# Mutating a minibinder against a YdhG-like domain-containing protein

The target, a YdhG-like domain-containing protein from Actinomycetota: MLDSPQAYLDAAPDAGRPWLEEFWAHVHDRCPGLELTMFRSTPMFKFADSYLKGYVMMTAAKAHFSVHAIDFDLVQQTREEIPGAFGGKGSVSVKYANEAAKPVLRAFVDEVLTRRGMI

The starting design, a 91-residue minibinder: NRKEKILNEIKNYLLLYLKYKPLMDPEEAKQFENILKQAFGGLTVEDFIEKAGKGEYDEVSKYKFDPNTELFYQVIINDLIELISKAKARQ

Here is the predicted structure of the unmutated complex.
């Protein structure tokens, strides 16, 4: 059933939908040619023909929003910059109440795009 | 459990990776192995296979197993599938 970005958005928690819309729009504004496609029922901005060449994706869980990338040093730096952020090796997660995290997460997305030559 | 299943799946694809590595673009293989080392605490392909094969899954993965970590491991698996598929096509 989650076979499109719109289906993912429709199924997302109420709190997560504005976050997904905002960050998807941000990537589209910065890189209009970058397509949002499905990976394992999750929308992903895959930069090229290989996951090794990079990606960014956003997930909306029940209680938190996450931004995923394989630029592991930048992921760690961003997580350390945001009070209350968490996540794994390739993700930065914040609770939805943490609106102050949005500019930092947008800058993180921009840096991933820049490092990978997408902008 | 789900962590053990996906780590064992990665191990099985790494065995196949070693079989097909001679046919791969060397730069792509190097890039994949660098990512694997970063993801799994410096383990080589062979170290991963040995530890996962012995059931030593906590020595392979130090991150809490949650949906975000599972999604990342799925990226690794799909990248392996792509590498192996490209190598097979070169035979």
């Amino acid at each position: 059933m989650l076979d499109s970005p719109q289906a993912y958005l429709d199924a997302a928690p109420d709190a997560g939908r504005p976050w997904l819309e905002e960050f998807w729009a941000h990537v589209h504004d910065r890189c209009p040619g970058l397509e949002l496609t499905m990976f394992r029922s999750t929308p992903m901005f895959k930069f090229a023909d290989s996951y090794l060449k990079g990606y960014v994706m956003m997930t909306a869980a029940k209680a938190h929003f996450s931004v995923h990338a394989i630029d592991f040093d930048l992921v760690q730096q961003t997580r350390e910059e945001i009070p209350g952020a968490f996540g794994g090796k390739g993700s930065v997660s914040v609770k939805y109440a943490n609106e102050a995290a949005k500019p930092v997460l947008r800058a993180f997305v921009d840096e991933v795009l820049t490092r990978r030559g997408m902008i | 459990n789900r962590k053990e299943k996906i780590l064992n799946e990665i191990k099985n694809y790494l065995l196949l990776y070693l079989k097909y590595k001679p046919l791969m673009d060397p730069e792509e293989a190097k890039q994949f192995e660098n990512i694997l080392k970063q993801a799994f605490g410096g383990l080589t392909v062979e170290d991963f296979i040995e530890k996962a094969g012995k059931g030593e899954y906590d020595e392979v993965s130090k991150y809490k197993f949650d949906p975000n970590t599972e999604l990342f491991y799925q990226v690794i698996i799909n990248d392996l599938i792509e590498l192996i598929s490209k190598a097979k096509a070169r035979q």

The target site has a largely hydrophobic region made of strand residues Phe39, Tyr55 and Met57, helix residues Tyr51, Leu52 and Phe72, and loop residue Ile70. It also has a polar patch of Ser66, His68, Ser91 and Ser93, and a loop carrying Lys89. The binder meets it mainly with helix 4, helped by helix 2 and a loop.

All structures and binding effects here are computed, and none has been tested experimentally. Each variant is compared with the baseline, the best design up to that point.

## L71T

What happens when binder Leu71, in helix 4, becomes threonine?

Result: Predicted affinity decreases. Leucine rests against target Phe39 and Met57, while threonine contacts target His68 instead. The shorter, more polar side chain probably cannot cover that hydrophobic pair, and the baseline keeps leucine.

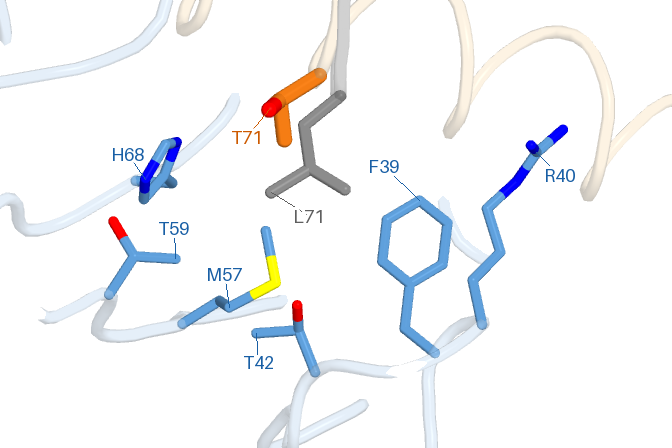
L71T, with the old side chain in gray, the new one in orange, and target residues including Phe39, Met57 and His68 in blue. Throughout, dashed lines are the polar contacts of just the one model drawn; the text counts only contacts that most of the models share.

## Y63E

How does glutamate fare in place of the binder's loop residue Tyr63?

Result: Predicted binding is stronger, and Y63E joins the baseline. Both side chains lie against target Gly88 and Lys89, but glutamate adds a hydrogen bond to the Lys89 backbone. Binder Ile35 also gains contact with target Phe72. The new bond may anchor the loop, and a negative charge plausibly suits a spot beside lysine.

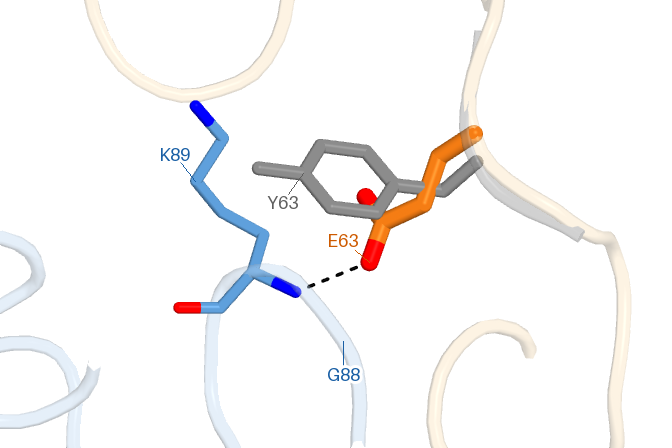
Y63E beside target Gly88 and Lys89.

## I35Q

What does a polar glutamine do at binder Ile35, in helix 2?

Result: Predicted affinity is about the same, so isoleucine stays. Glutamine keeps the contacts with target Leu52 and Phe72. Binder Gln31 and Asp79 gain hydrogen bonds to the Leu52 backbone, and binder Leu83 meets that residue too. Meanwhile, binder Asn78 and Asp79 lose their bonds to target Arg40 and Ser50, respectively, so gains and losses may cancel.

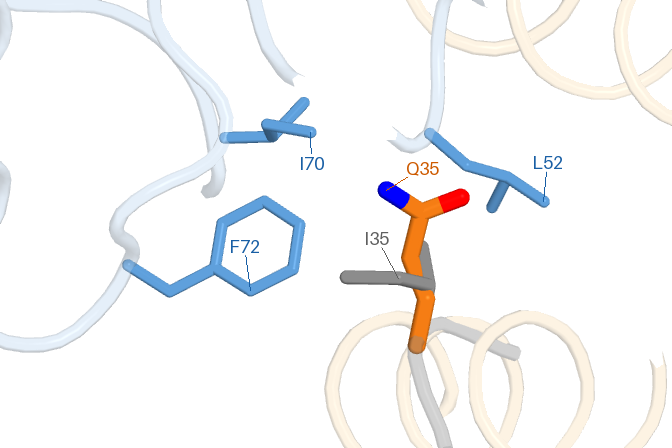
I35Q with target Leu52, Ile70 and Phe72.

## L71N

How does asparagine compare with leucine at binder position 71?

Result: The variant is a far poorer predicted binder. Packing against target Phe39 and Met57 gives way to glancing contact with Phe39 and His68, and binder Asn78 loses its hydrogen bond to target Arg40. Asparagine is branched much like leucine, so this result and L71T together suggest that the position needs a nonpolar side chain.

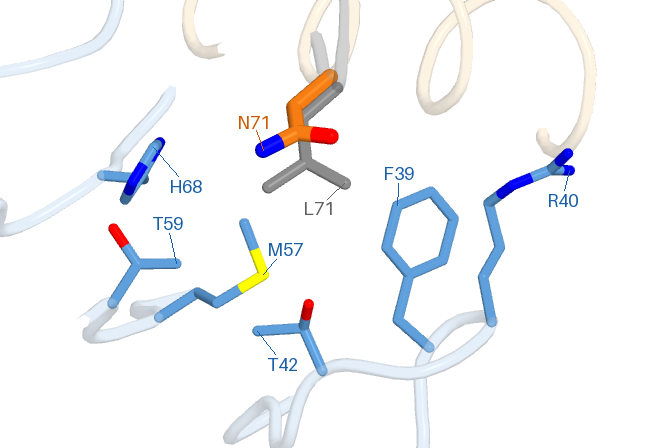
L71N with target residues including Phe39, Arg40, Met57 and His68.

## V75N

What if binder Val75, one turn further along helix 4, becomes asparagine?

Result: Predicted affinity decreases sharply. Valine nestles among target Phe39, Tyr51 and Tyr55. The variant cannot be placed reliably, so its contacts are unknown, but burying an amide among aromatic rings is likely to be costly unless its hydrogen bonds are satisfied.

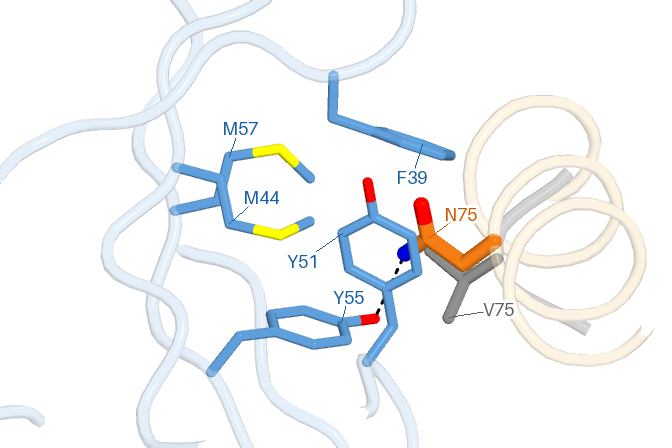
V75N with target residues including Phe39, Tyr51 and Tyr55.

## N68H

How does the target's polar patch respond to histidine at binder Asn68, in helix 4?

Result: Predicted binding is much weaker. Asparagine hydrogen-bonds to target Ser66 and Ser93. Histidine still lies against target His68 and Ser91 and bonds to Ser66, but trades Ser93 for His64. Binder Ile35 also loses target Phe72, and binder Glu63 loses its bond to the target Lys89 backbone. The larger ring may push the binder out of position.

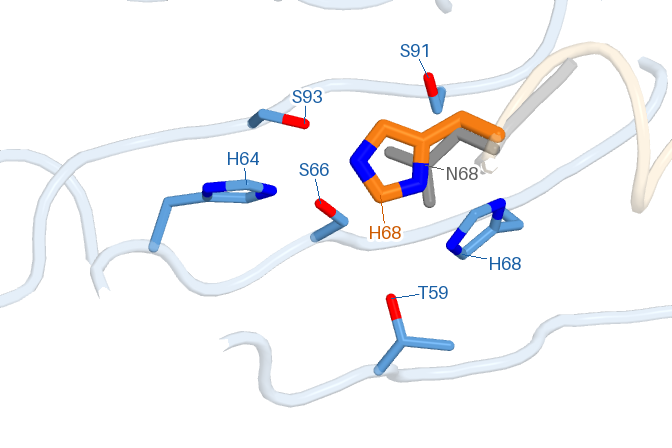
N68H with target residues including His64, Ser66 and Ser93.

## E56Q

Does removing the charge from the binder's loop residue Glu56 matter?

Result: Predicted affinity is essentially unchanged, and the mutation is not kept. Neither glutamate nor glutamine makes lasting contact with the target, which probably explains the indifference.

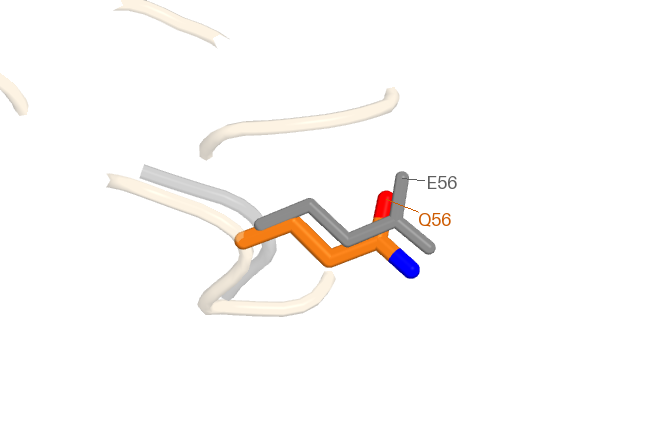
E56Q, with no target residue near enough to be drawn.

## N68L

What happens when binder Asn68 becomes leucine, similar in size but nonpolar?

Result: Predicted affinity decreases greatly. The hydrogen bonds to target Ser66 and Ser93 disappear along with the Ser91 contact, leaving only His68. Taken with N68H, this suggests that the patch needs both hydrogen bonding and asparagine's compact geometry.

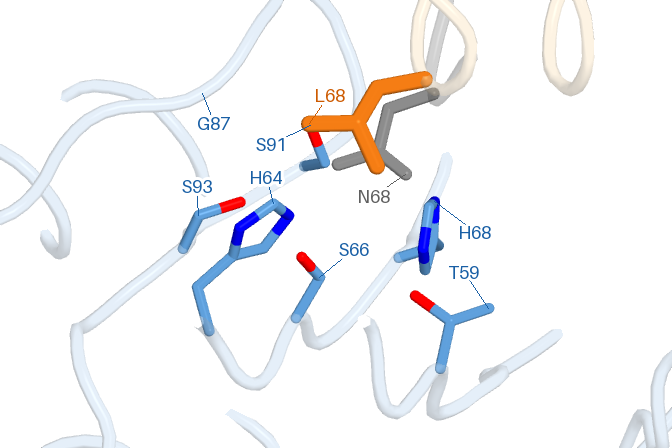
N68L with target residues including Ser66, His68, Ser91 and Ser93.

## E82S

What follows from shortening binder Glu82, in helix 4, to serine?

Result: Predicted binding holds roughly steady, and glutamate stays. Serine gives up a salt bridge with target Lys46 and packing against Tyr51, with no stable replacement. Binder Asp79 also loses its hydrogen bond to target Ser50. The contacts do not explain why this costs so little, though competition from water often limits a salt bridge's value.

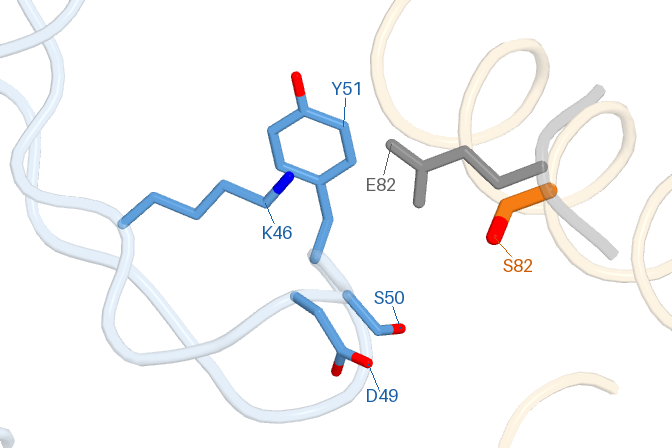
E82S with target Lys46, Asp49, Ser50 and Tyr51.

## V75E

How does a charged glutamate fare at binder Val75?

Result: This is a much poorer predicted binder. Valine's fit against target Phe39, Tyr51 and Tyr55 gives way to an arrangement too uncertain to interpret. Both polar replacements fare badly, suggesting that this aromatic cluster prefers a hydrophobic partner.

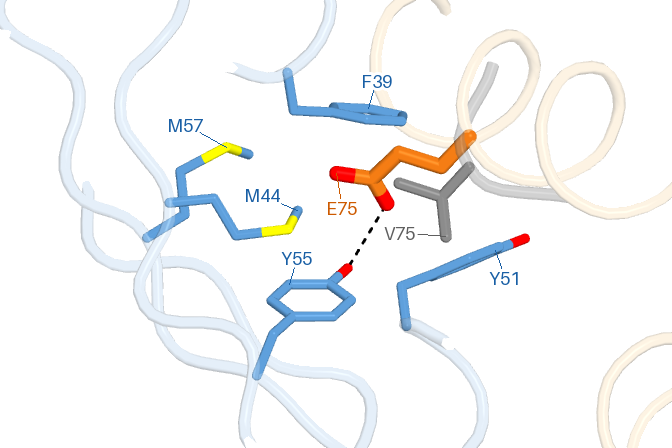
V75E with target Phe39, Met44, Tyr51, Tyr55 and Met57.

## F72L

What if the binder's own Phe72, in helix 4, becomes leucine?

Result: Predicted affinity increases, and F72L is carried forward with Y63E. The old ring contacts target Ile70 and Phe72, whereas leucine contacts target Phe72 and Lys89. Binder Ala39 now reaches target Phe72 as well. The gain may come from packing that shifts toward the Lys89 loop and lets helix 2 settle against the target.

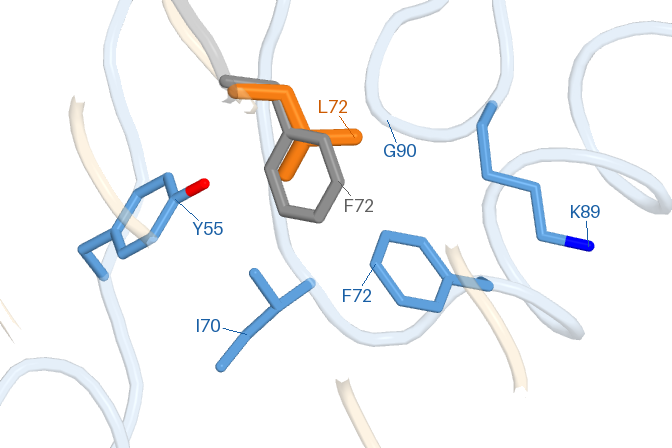
F72L with target residues including Ile70, Phe72 and Lys89.

## E28D

Does trimming binder Glu28, in helix 2, to aspartate make a difference?

Result: Predicted binding is much the same, so the baseline stands. Both side chains carry a negative charge and only graze target Leu52, leaving little for the mutation to alter.

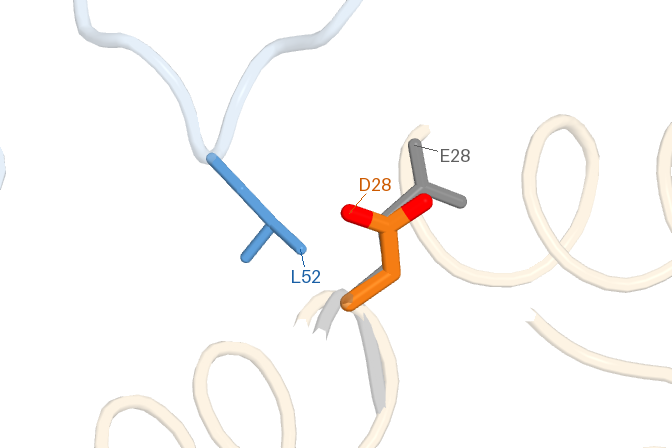
E28D near target Leu52.

## A39F

What does a large aromatic ring do at binder Ala39, in helix 2?

Result: Predicted binding is weaker, and alanine stays. Phenylalanine keeps alanine's contact with target Phe72 and adds Ile70, so the contacts alone do not explain the decline. The ring may crowd a space better suited to a methyl group.

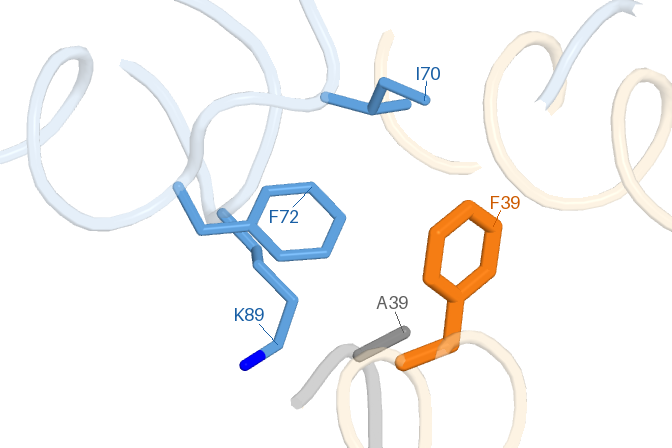
A39F with target Ile70, Phe72 and Lys89.

## E28R

What happens when arginine reverses the charge at binder Glu28?

Result: Predicted affinity hardly moves, and glutamate remains. A faint contact with target Leu52 becomes a faint one with Ser50, while binder Gln31 picks up Leu52. Together with E28D, this suggests a peripheral position that tolerates either charge.

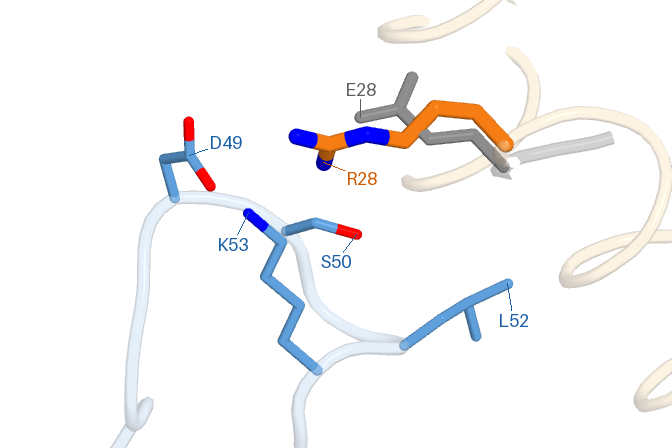
E28R with target Asp49, Ser50, Leu52 and Lys53.

## Q38G

What is the effect of removing the side chain of binder Gln38, in helix 2?

Result: The variant is a comparable predicted binder and is not adopted. Glutamine leans on target Phe72 and uses its backbone to hydrogen-bond with Lys89, while glycine only brushes both. A new contact between binder Ile35 and target Ile70 may offset the loss.

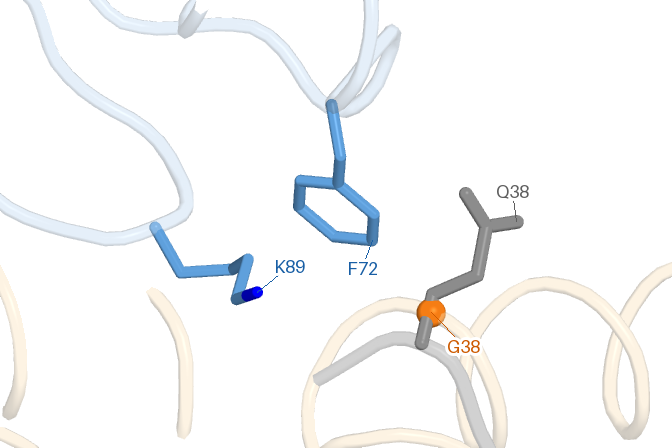
Q38G with target Phe72 and Lys89.

## D79M

How does methionine compare with binder Asp79, in helix 4?

Result: The variant is a better predicted binder, and D79M enters the baseline. Methionine retains aspartate's contacts with target Tyr51 and Leu52 and extends to Ile70. A flexible, nonpolar chain probably suits these hydrophobic neighbors better than a carboxylate does.

The surroundings adjust too. Binder Glu28 and Gln31 take over from Phe32 against target Leu52. Binder Glu82 exchanges its salt bridge with target Lys46 and its packing against Tyr51 for a hydrogen bond to Ser50.

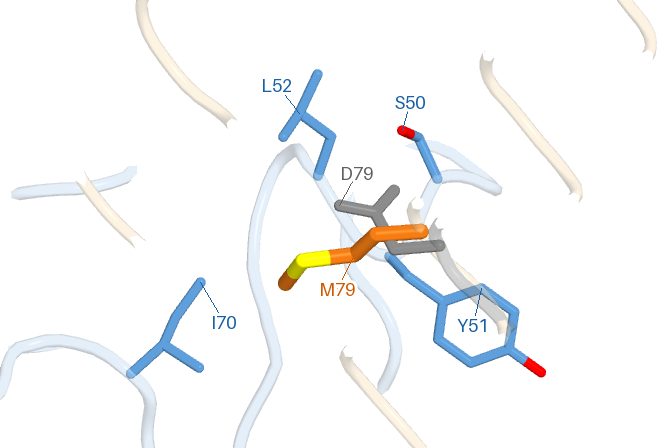
D79M with target Ser50, Tyr51, Leu52 and Ile70.

## L72W

What if binder position 72, now leucine, takes a bulky tryptophan?

Result: Predicted affinity stays about level, so leucine is retained. Tryptophan keeps target Phe72 and Lys89 and adds Gly90. Binder Ile35 moves from target Phe72 to Ile70, and the backbone of binder Ala39 bonds to target Lys89. Binder Asn68 loses its bond to target Ser93, and its packing against Ser91 becomes a hydrogen bond.

Because tryptophan does as well as leucine, smaller size alone cannot explain F72L. Contact with target Lys89, which both share, is a more consistent explanation.

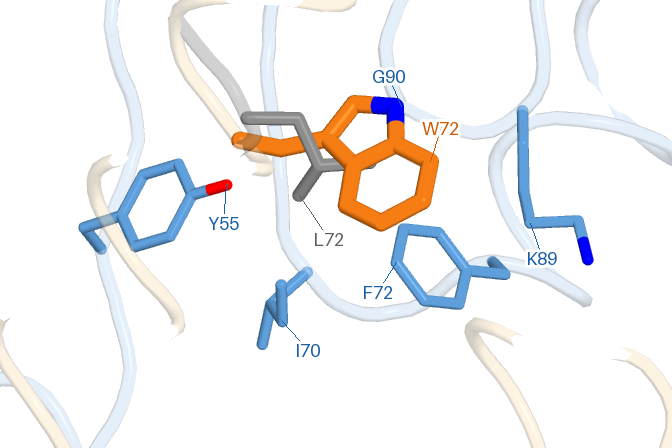
L72W with target residues including Phe72, Lys89 and Gly90.

## The design with Y63E, F72L and D79M

The best design overall: NRKEKILNEIKNYLLLYLKYKPLMDPEEAKQFENILKQAFGGLTVEDFIEKAGKGEYDEVSKEKFDPNTELLYQVIINMLIELISKAKARQ

With these three mutations, predicted binding is far stronger than for the starting design, and the interface is modeled with confidence.

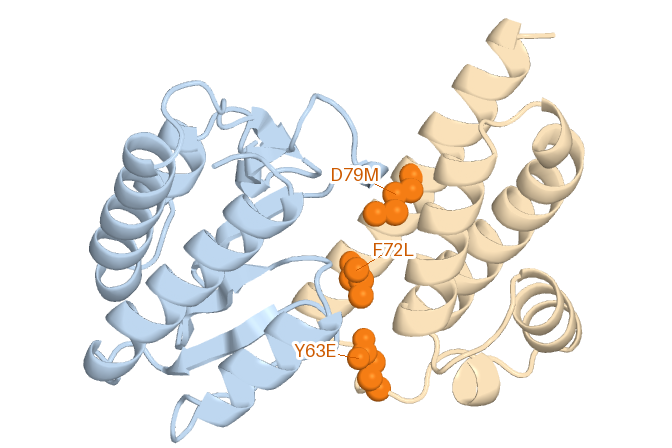
The final complex, with the target in pale blue, the binder in pale orange, and the Y63E, F72L and D79M side chains as orange spheres.

## What this target wants from a binder

The predictions favor an interface carried by binder helix 4. Leu71 covers target Phe39 and Met57, Val75 fits among target Phe39, Tyr51 and Tyr55, and Asn68 hydrogen-bonds to target Ser66 and Ser93. Every replacement tried at these three positions weakens predicted binding.

Around that core, the models prefer nonpolar methionine to aspartate at binder position 79, a hydrophobic side chain at 72 that reaches both target Phe72 and Lys89, and a glutamate at 63 that bonds to the target Lys89 backbone. Binder positions 28, 35, 38, 56 and 82 tolerate the mutations tried.

The predictions argue against polar side chains at binder positions 71 and 75, against a bulkier or nonpolar substitute for Asn68, and against a large ring in place of Ala39.